Designing a nanobody against ribosomal protein bS16

The target is bS16, a protein of the bacterial small ribosomal subunit.

Target sequence: MAVKIRLQQTGSRNRRTYRVVVMDESKRRDGAVIEYVGFVNPLVKPQQVKIDKERMAYWKSKGALPTPGVAKLLG

Starting nanobody: QVQLQESGGGLVQAGGSLRLSCAASRSIDNFDTMNWYRQPPGMQRELVATIAIIDYTDYADSVKGRFTISRDRARNTVYLQMNSLKPEDTGVYYCNARLPPTEYYGIRQYWGQGTQVTVSS

This is the structural model for those sequences.
Amino acid sequence: MAVKIRLQQTGSRNRRTYRVVVMDESKRRDGAVIEYVGFVNPLVKPQQVKIDKERMAYWKSKGALPTPGVAKLLG
Amino acid sequence: QVQLQESGGGLVQAGGSLRLSCAASRSIDNFDTMNWYRQPPGMQRELVATIAIIDYTDYADSVKGRFTISRDRARNTVYLQMNSLKPEDTGVYYCNARLPPTEYYGIRQYWGQGTQVTVSS
Repeated sequence: MAVKIRLQQTGSRNRRTYRVVVMDESKRRDGAVIEYVGFVNPLVKPQQVKIDKERMAYWKSKGALPTPGVAKLLG
Repeated sequence: QVQLQESGGGLVQAGGSLRLSCAASRSIDNFDTMNWYRQPPGMQRELVATIAIIDYTDYADSVKGRFTISRDRARNTVYLQMNSLKPEDTGVYYCNARLPPTEYYGIRQYWGQGTQVTVSS
């Protein structure tokens, strides 16, 4: 299974923010995003983190693997 | 701001089929997922089927092989084809749509009013 939960960079060059995405990493193109489950703005204190915990739990129950960056956000 | 309207529910004998429709009041291209939930009598609402951005679909174990979720982007409509219906499929079926989280909005989701499905022996 190649489904992962990872950070996807968004925002502008000087204002980088991130989406938390579920994606099929067997696909080489960015068109492989399955679902957006969060938003992260690290530029503010405390950092802005919005996670759809219900959908995150659902995907983890299906075997999706959080990357280290996402795992840190989940605590 | 988004309205979802289900149709296609009704009374059907076990072994029969129904096709549910969920029409959205705006383009479904911007939704993160569209989902069907059901609430059996006296029980909690449960997820039945999901269709996600790349037409990735998934189902509850109890309906795999019998139910198929699909969508028609041109008609802003999501369908649930329900075959080989069983009495335990009885419940109110709800359409659900989720929007991507953004800088300004967290989790946003929209629900239809529900359509009754009753499967008799």

The site spans the target's strand residues I34 to F39, K50 and I51, loop residues R15 and D52, and a helix bearing E54, R55, Y58, W59 and K62. Numbering is sequential along each chain, not an antibody scheme. All structures and effects here are model predictions, unverified by experiment. Each step edits the nanobody's running best, which changes only when edits are adopted.

Step 1. Problem: In CDR2, I53 lies against target I34 and Y36, with a backbone hydrogen bond to I34. What does I53->V do? Solution: Predicted binding is about the same. Valine holds no steady contact, but binder Y59 and D61 reach target K62, perhaps compensating.

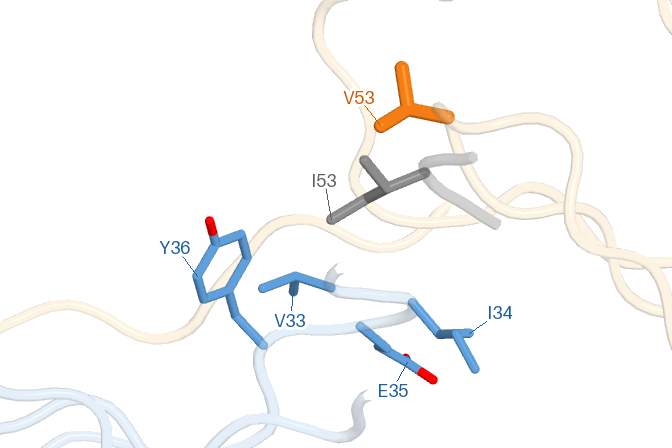
I53->V near target I34 and Y36, with the old side chain gray, the new orange and target residues blue, as in all close-ups. Only one of the repeated predictions is pictured each time, with dashes for its possible hydrogen bonds; a bond that most other predictions lack is treated as absent in the text.

Step 2. Problem: Y105 in CDR3 only grazes target K50. How does Y105->F fare? Solution: The model sees little difference. Phenylalanine is equally peripheral, so the hydroxyl seems dispensable.

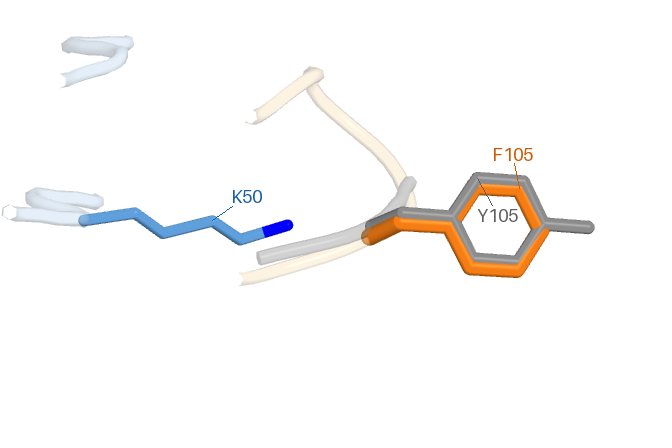
Y105->F beside target K50.

Step 3. Problem: D32 in CDR1 touches target E35, a like charge, and Y36, whose backbone it hydrogen-bonds. N35 brushes target R55, and I53 meets target I34 and Y36. What about D32->T/N35->S/I53->V? Solution: No real change is predicted. T32 keeps the Y36 bond without the repulsion, V53 keeps isoleucine's contacts, and S35 has no stable partner. Gains and losses may cancel.

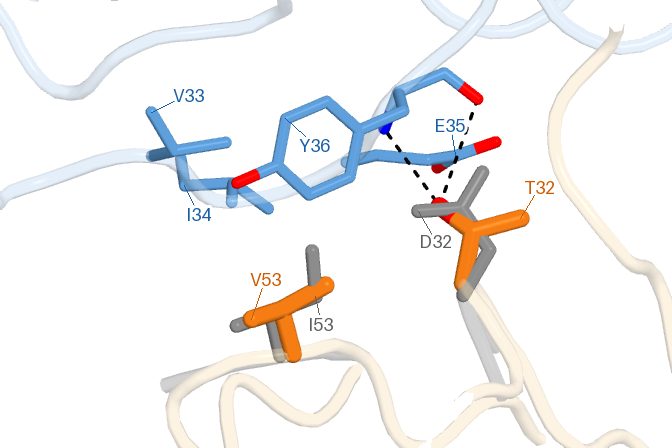
D32->T/I53->V along target V33 to Y36.

Step 4. Problem: T50 in CDR2 skims target R55 and Y58, and G106 in CDR3 skims target K50. What follows from T50->Q/G106->Q? Solution: Predicted binding is weaker. Q50 hydrogen-bonds to target R55 and Q106 to the target I51 backbone, but binder T102 loses its bond to K50 and D58 slips off target Y58. The added bulk may disturb existing contacts.

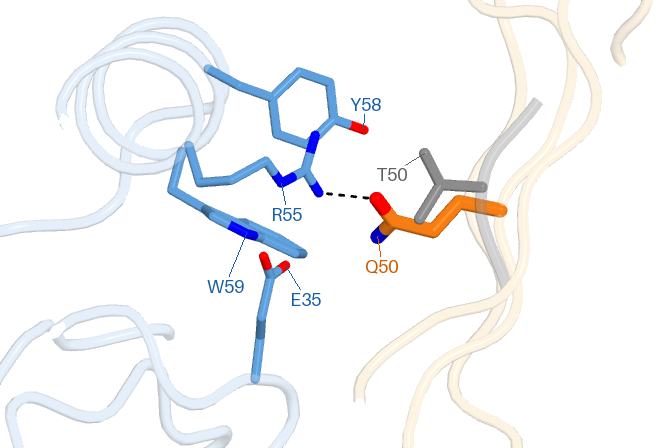
T50->Q near target R55, Y58 and W59.

Step 5. Problem: E103 in CDR3 forms a salt bridge with target R15, rests on F39 and makes backbone hydrogen bonds to Q48 and K50. What does E103->L do? Solution: The design is less likely to bind, by the model. Leucine retains only the F39 contact, suggesting that the charge pair helps hold the loop in place.

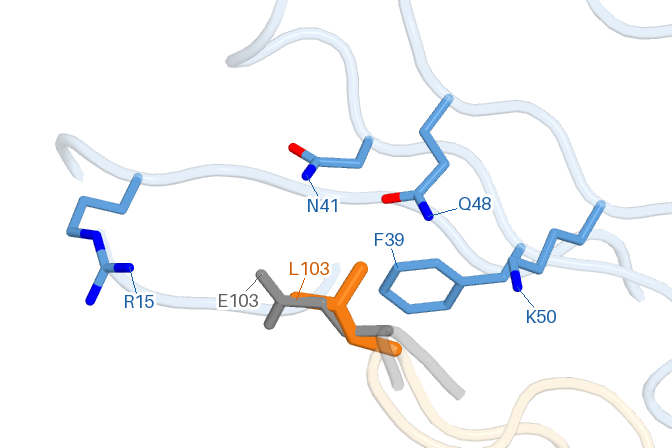
E103->L among target R15, F39, Q48 and K50.

Step 6. Problem: D32 sits by target E35 and bonds to the Y36 backbone. What happens with D32->T alone? Solution: Predicted binding is stronger, and the edit is adopted. Threonine keeps the bond and still touches E35, probably benefiting from the lost repulsion. Step 3 suggests that accompanying edits can mask this.

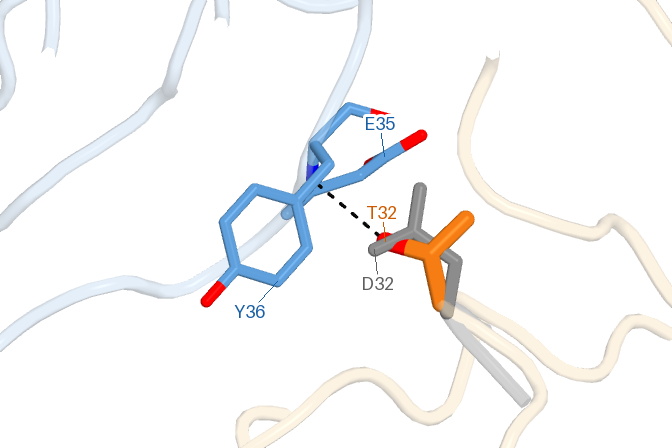
D32->T beside target E35 and Y36.

Step 7. Problem: In CDR3, Y105 brushes target K50, while I107 leans on target I51 and D52. How does Y105->R/I107->A fare? Solution: The pair is expected to help, and both are adopted. R105 stays peripheral and A107 touches only D52, but binder P101 now meets target K50, I51 and D52. Alanine may let the loop settle closer, though neither edit is isolated.

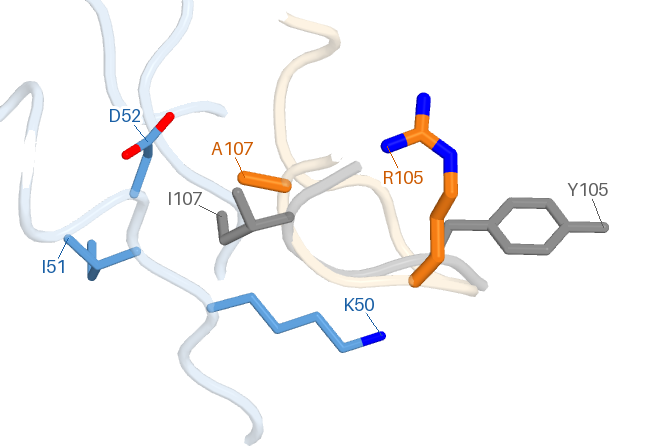
Y105->R/I107->A near target K50, I51 and D52.

Step 8. Problem: I53 contacts target I34 and Y36, and T102 in CDR3 makes a backbone bond to target K50. What about I53->D/T102->D? Solution: Predicted binding holds level. D53 lets go of Y36, but both backbone bonds survive, which may explain the tolerance for new side chains.

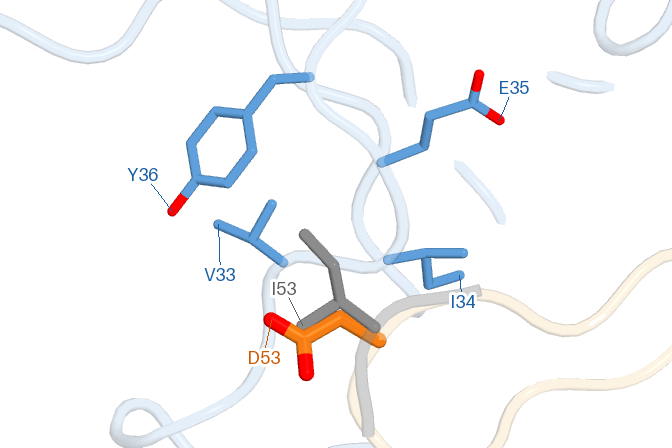
I53->D along target V33 to Y36.

Step 9. Problem: A52 in CDR2 rests against target I34. What does A52->T do? Solution: It is expected neither to help nor to hurt. Threonine adds a hydrogen bond to the I34 backbone while binder I53 loses its own, apparently an even exchange.

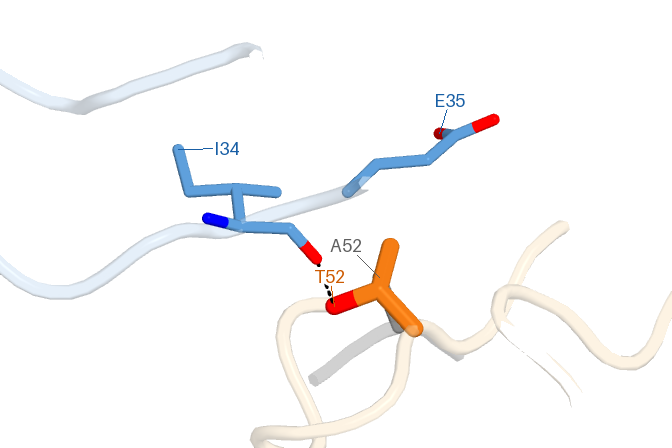
A52->T beside target I34 and E35.

Step 10. Problem: R98 in CDR3 forms salt bridges with target D52 and E54, and lies against the like-charged R55. What follows from R98->Y? Solution: The edit is expected to hurt. Tyrosine touches target E35, D52 and R55 and bonds to the Y36 backbone, a bond binder T32 loses. These contacts probably cannot replace the salt bridges.

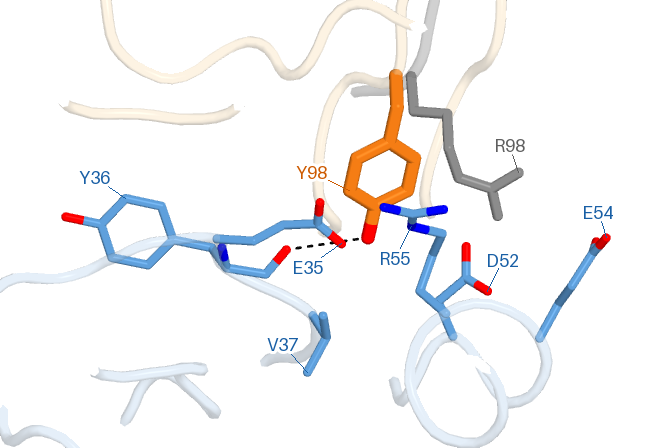
R98->Y among target E35, Y36, D52, E54 and R55.

Step 11. Problem: Y56 in CDR2 covers target I34 and W59, and Y104 in CDR3 grazes target K50. How does Y56->F/Y104->R fare? Solution: The design is about as likely to bind, by the model. F56 keeps both partners and adds target M1, while R104 makes a backbone bond to K50. A ring seems sufficient for this hydrophobic patch.

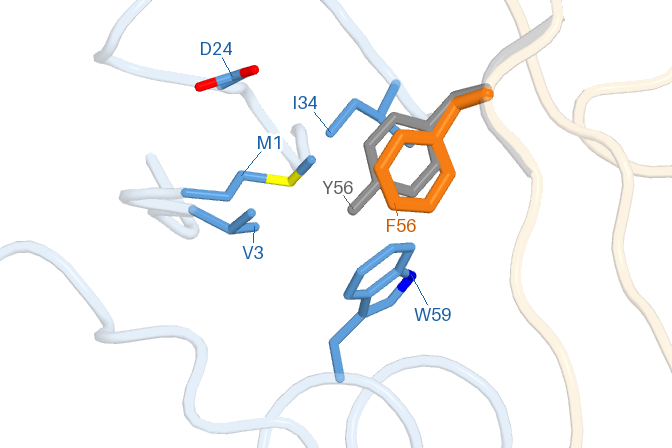
Y56->F near target M1, I34 and W59.

Step 12. Problem: I53 meets target I34 and Y36, and P100 in CDR3 also touches Y36. What about I53->L/P100->F? Solution: Predicted binding weakens. L53 adds target V33 and F100 adds target R19, while binder P101 leaves target D52. Since position 53 tolerates other substitutions, losing proline's rigidity is a plausible but unproven cause.

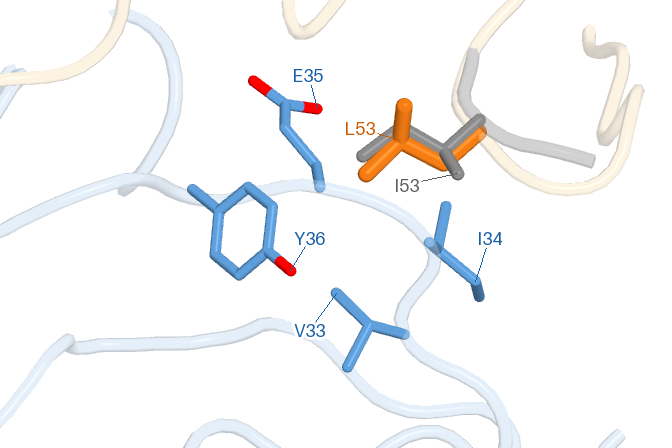
I53->L along target V33 to Y36.

Step 13. Problem: T33 in CDR1 touches target E35, A52 touches target I34, and G106 skims target K50. What does T33->S/A52->T/G106->Q do? Solution: The design is more likely to bind, by the model, and all three are adopted. S33 hydrogen-bonds to E35, T52 bonds to the I34 backbone in place of binder I53, and Q106 lies against K50. The small hydroxyl groups may suit this strand edge. A52->T alone was neutral, and credit cannot be divided further.

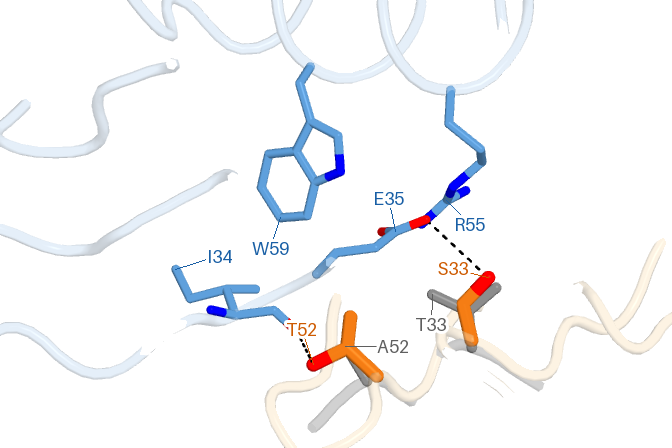
T33->S/A52->T near target I34, E35, R55 and W59.

Step 14. Problem: R98 pairs with target D52 and E54, and P101 nestles against target V37, G38, K50 and I51. What follows from R98->K/P101->Y? Solution: Predicted binding is far weaker. Lysine keeps both salt bridges and tyrosine keeps proline's partners, but binder S33, Q106 and A107 lose contacts. A large ring may distort the snug loop, though lysine could share the blame.

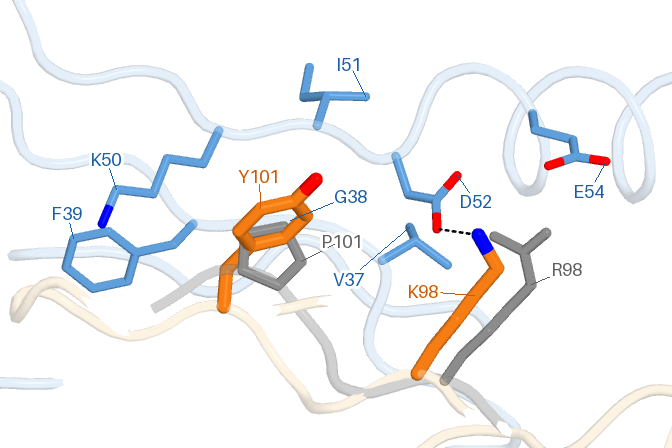
R98->K/P101->Y near target V37, G38, K50, I51, D52 and E54.

Step 15. Problem: T32 touches target E35 and bonds to the Y36 backbone, R105 brushes target K50, and Q106 rests on it. How does the reversion T32->D/R105->Y/Q106->G fare? Solution: It is expected to hurt. D32 again faces a like charge, binder S33 loses its E35 bond, and G106 scarcely reaches K50. Repulsion may contribute, consistent with step 6.

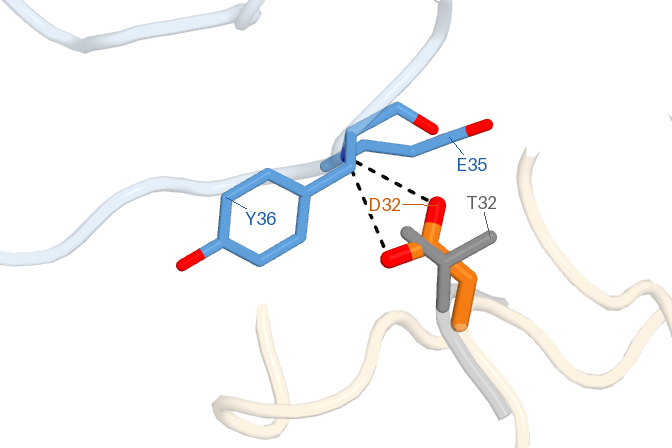
T32->D beside target E35 and Y36.

Step 16. Problem: T32 adjoins target E35 and Y36, I54 in CDR2 contacts target V33 and I34, and Q109 in CDR3 grazes target E54. What about T32->D/I54->A/Q109->E? Solution: Predicted binding is roughly unchanged. D32 nears the acidic target E35 and D52, A54 keeps only I34, and E109 has no steady partner. New contacts from binder T52 and I53 to E35 may compensate, so aspartate's cost seems to depend on context.

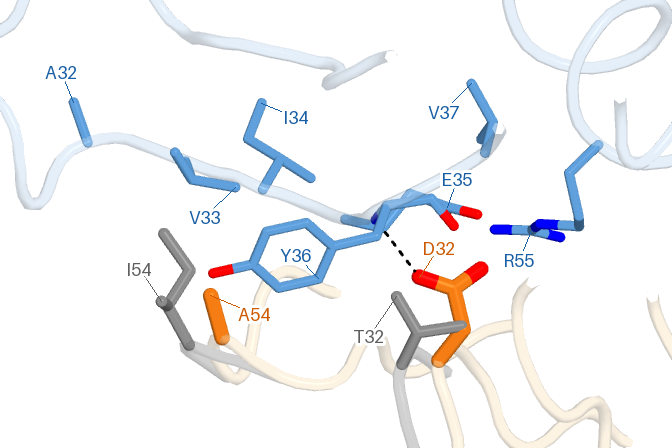
T32->D/I54->A near target A32 to V37 and R55.

Step 17. Problem: In the running best, N35 and T50 both hydrogen-bond to target R55, and T50 touches target Y58. What does N35->D/T50->W do? Solution: The design is far less likely to bind, by the model. W50 reaches target Y58 and W59, but both R55 bonds vanish, as does the bond from binder Y37 to target E54. D35 finds no partner despite the nearby arginine. Crowding at position 50 would also fit step 4, though neither step isolates it.

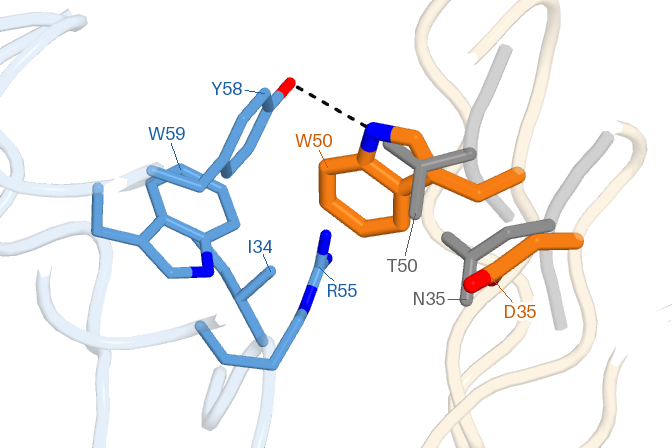
N35->D/T50->W near target R55, Y58 and W59.

Step 18. Problem: I54 lies against target V33 and I34. What happens with I54->A alone? Solution: The prediction hardly moves. Alanine keeps I34, suggesting that the larger side chain adds little. Binder S33 and Y37 lose hydrogen bonds, and the contacts do not explain why that costs so little.

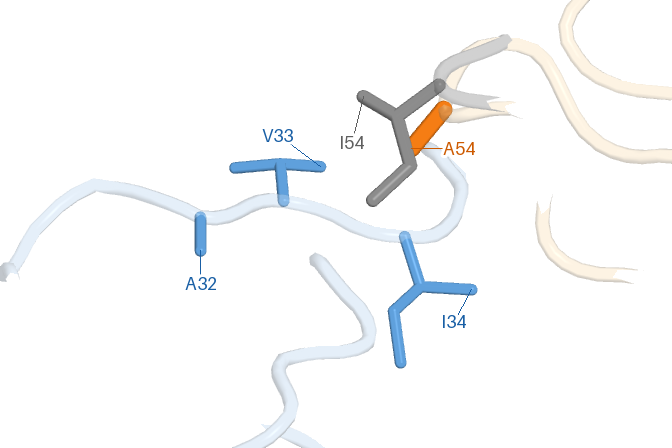
I54->A beside target A32, V33 and I34.

The overall best comes from step 13 and carries D32->T/T33->S/A52->T/Y105->R/G106->Q/I107->A. Its predicted binding is far stronger than the start's, and the model is confident in the interface.

Final nanobody: QVQLQESGGGLVQAGGSLRLSCAASRSIDNFTSMNWYRQPPGMQRELVATITIIDYTDYADSVKGRFTISRDRARNTVYLQMNSLKPEDTGVYYCNARLPPTEYRQARQYWGQGTQVTVSS

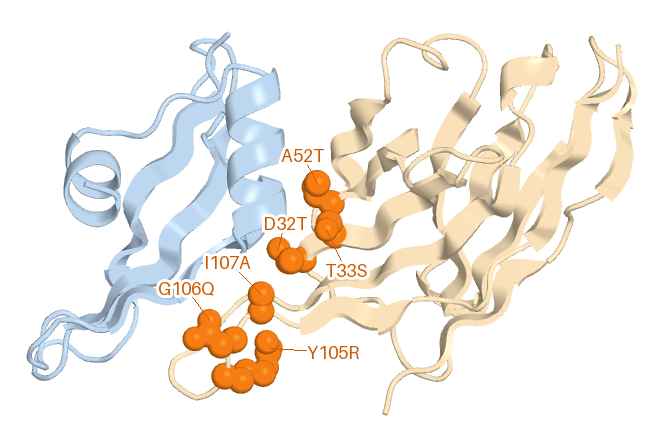
The final complex, with the target pale blue, the binder pale orange and side chains that differ from the start as orange spheres.

The predictions favor charge pairs from CDR3: binder R98 with target D52 and E54, and binder E103 with target R15. Along target I34 to Y36, they favor small, neutral hydrogen-bonding side chains at binder 32, 33 and 52, with an aromatic ring at 56 against target I34 and W59. At the target helix, the best design keeps compact, polar N35 and T50 beside R55. Its CDR3 retains prolines at 100 and 101, with alanine at 107 and glutamine at 106, while binder positions 53 and 54 are more forgiving. The predictions argue against removing either CDR3 charge and, less firmly, against bulk at binder 50, 100 or 101 and an acid facing target E35.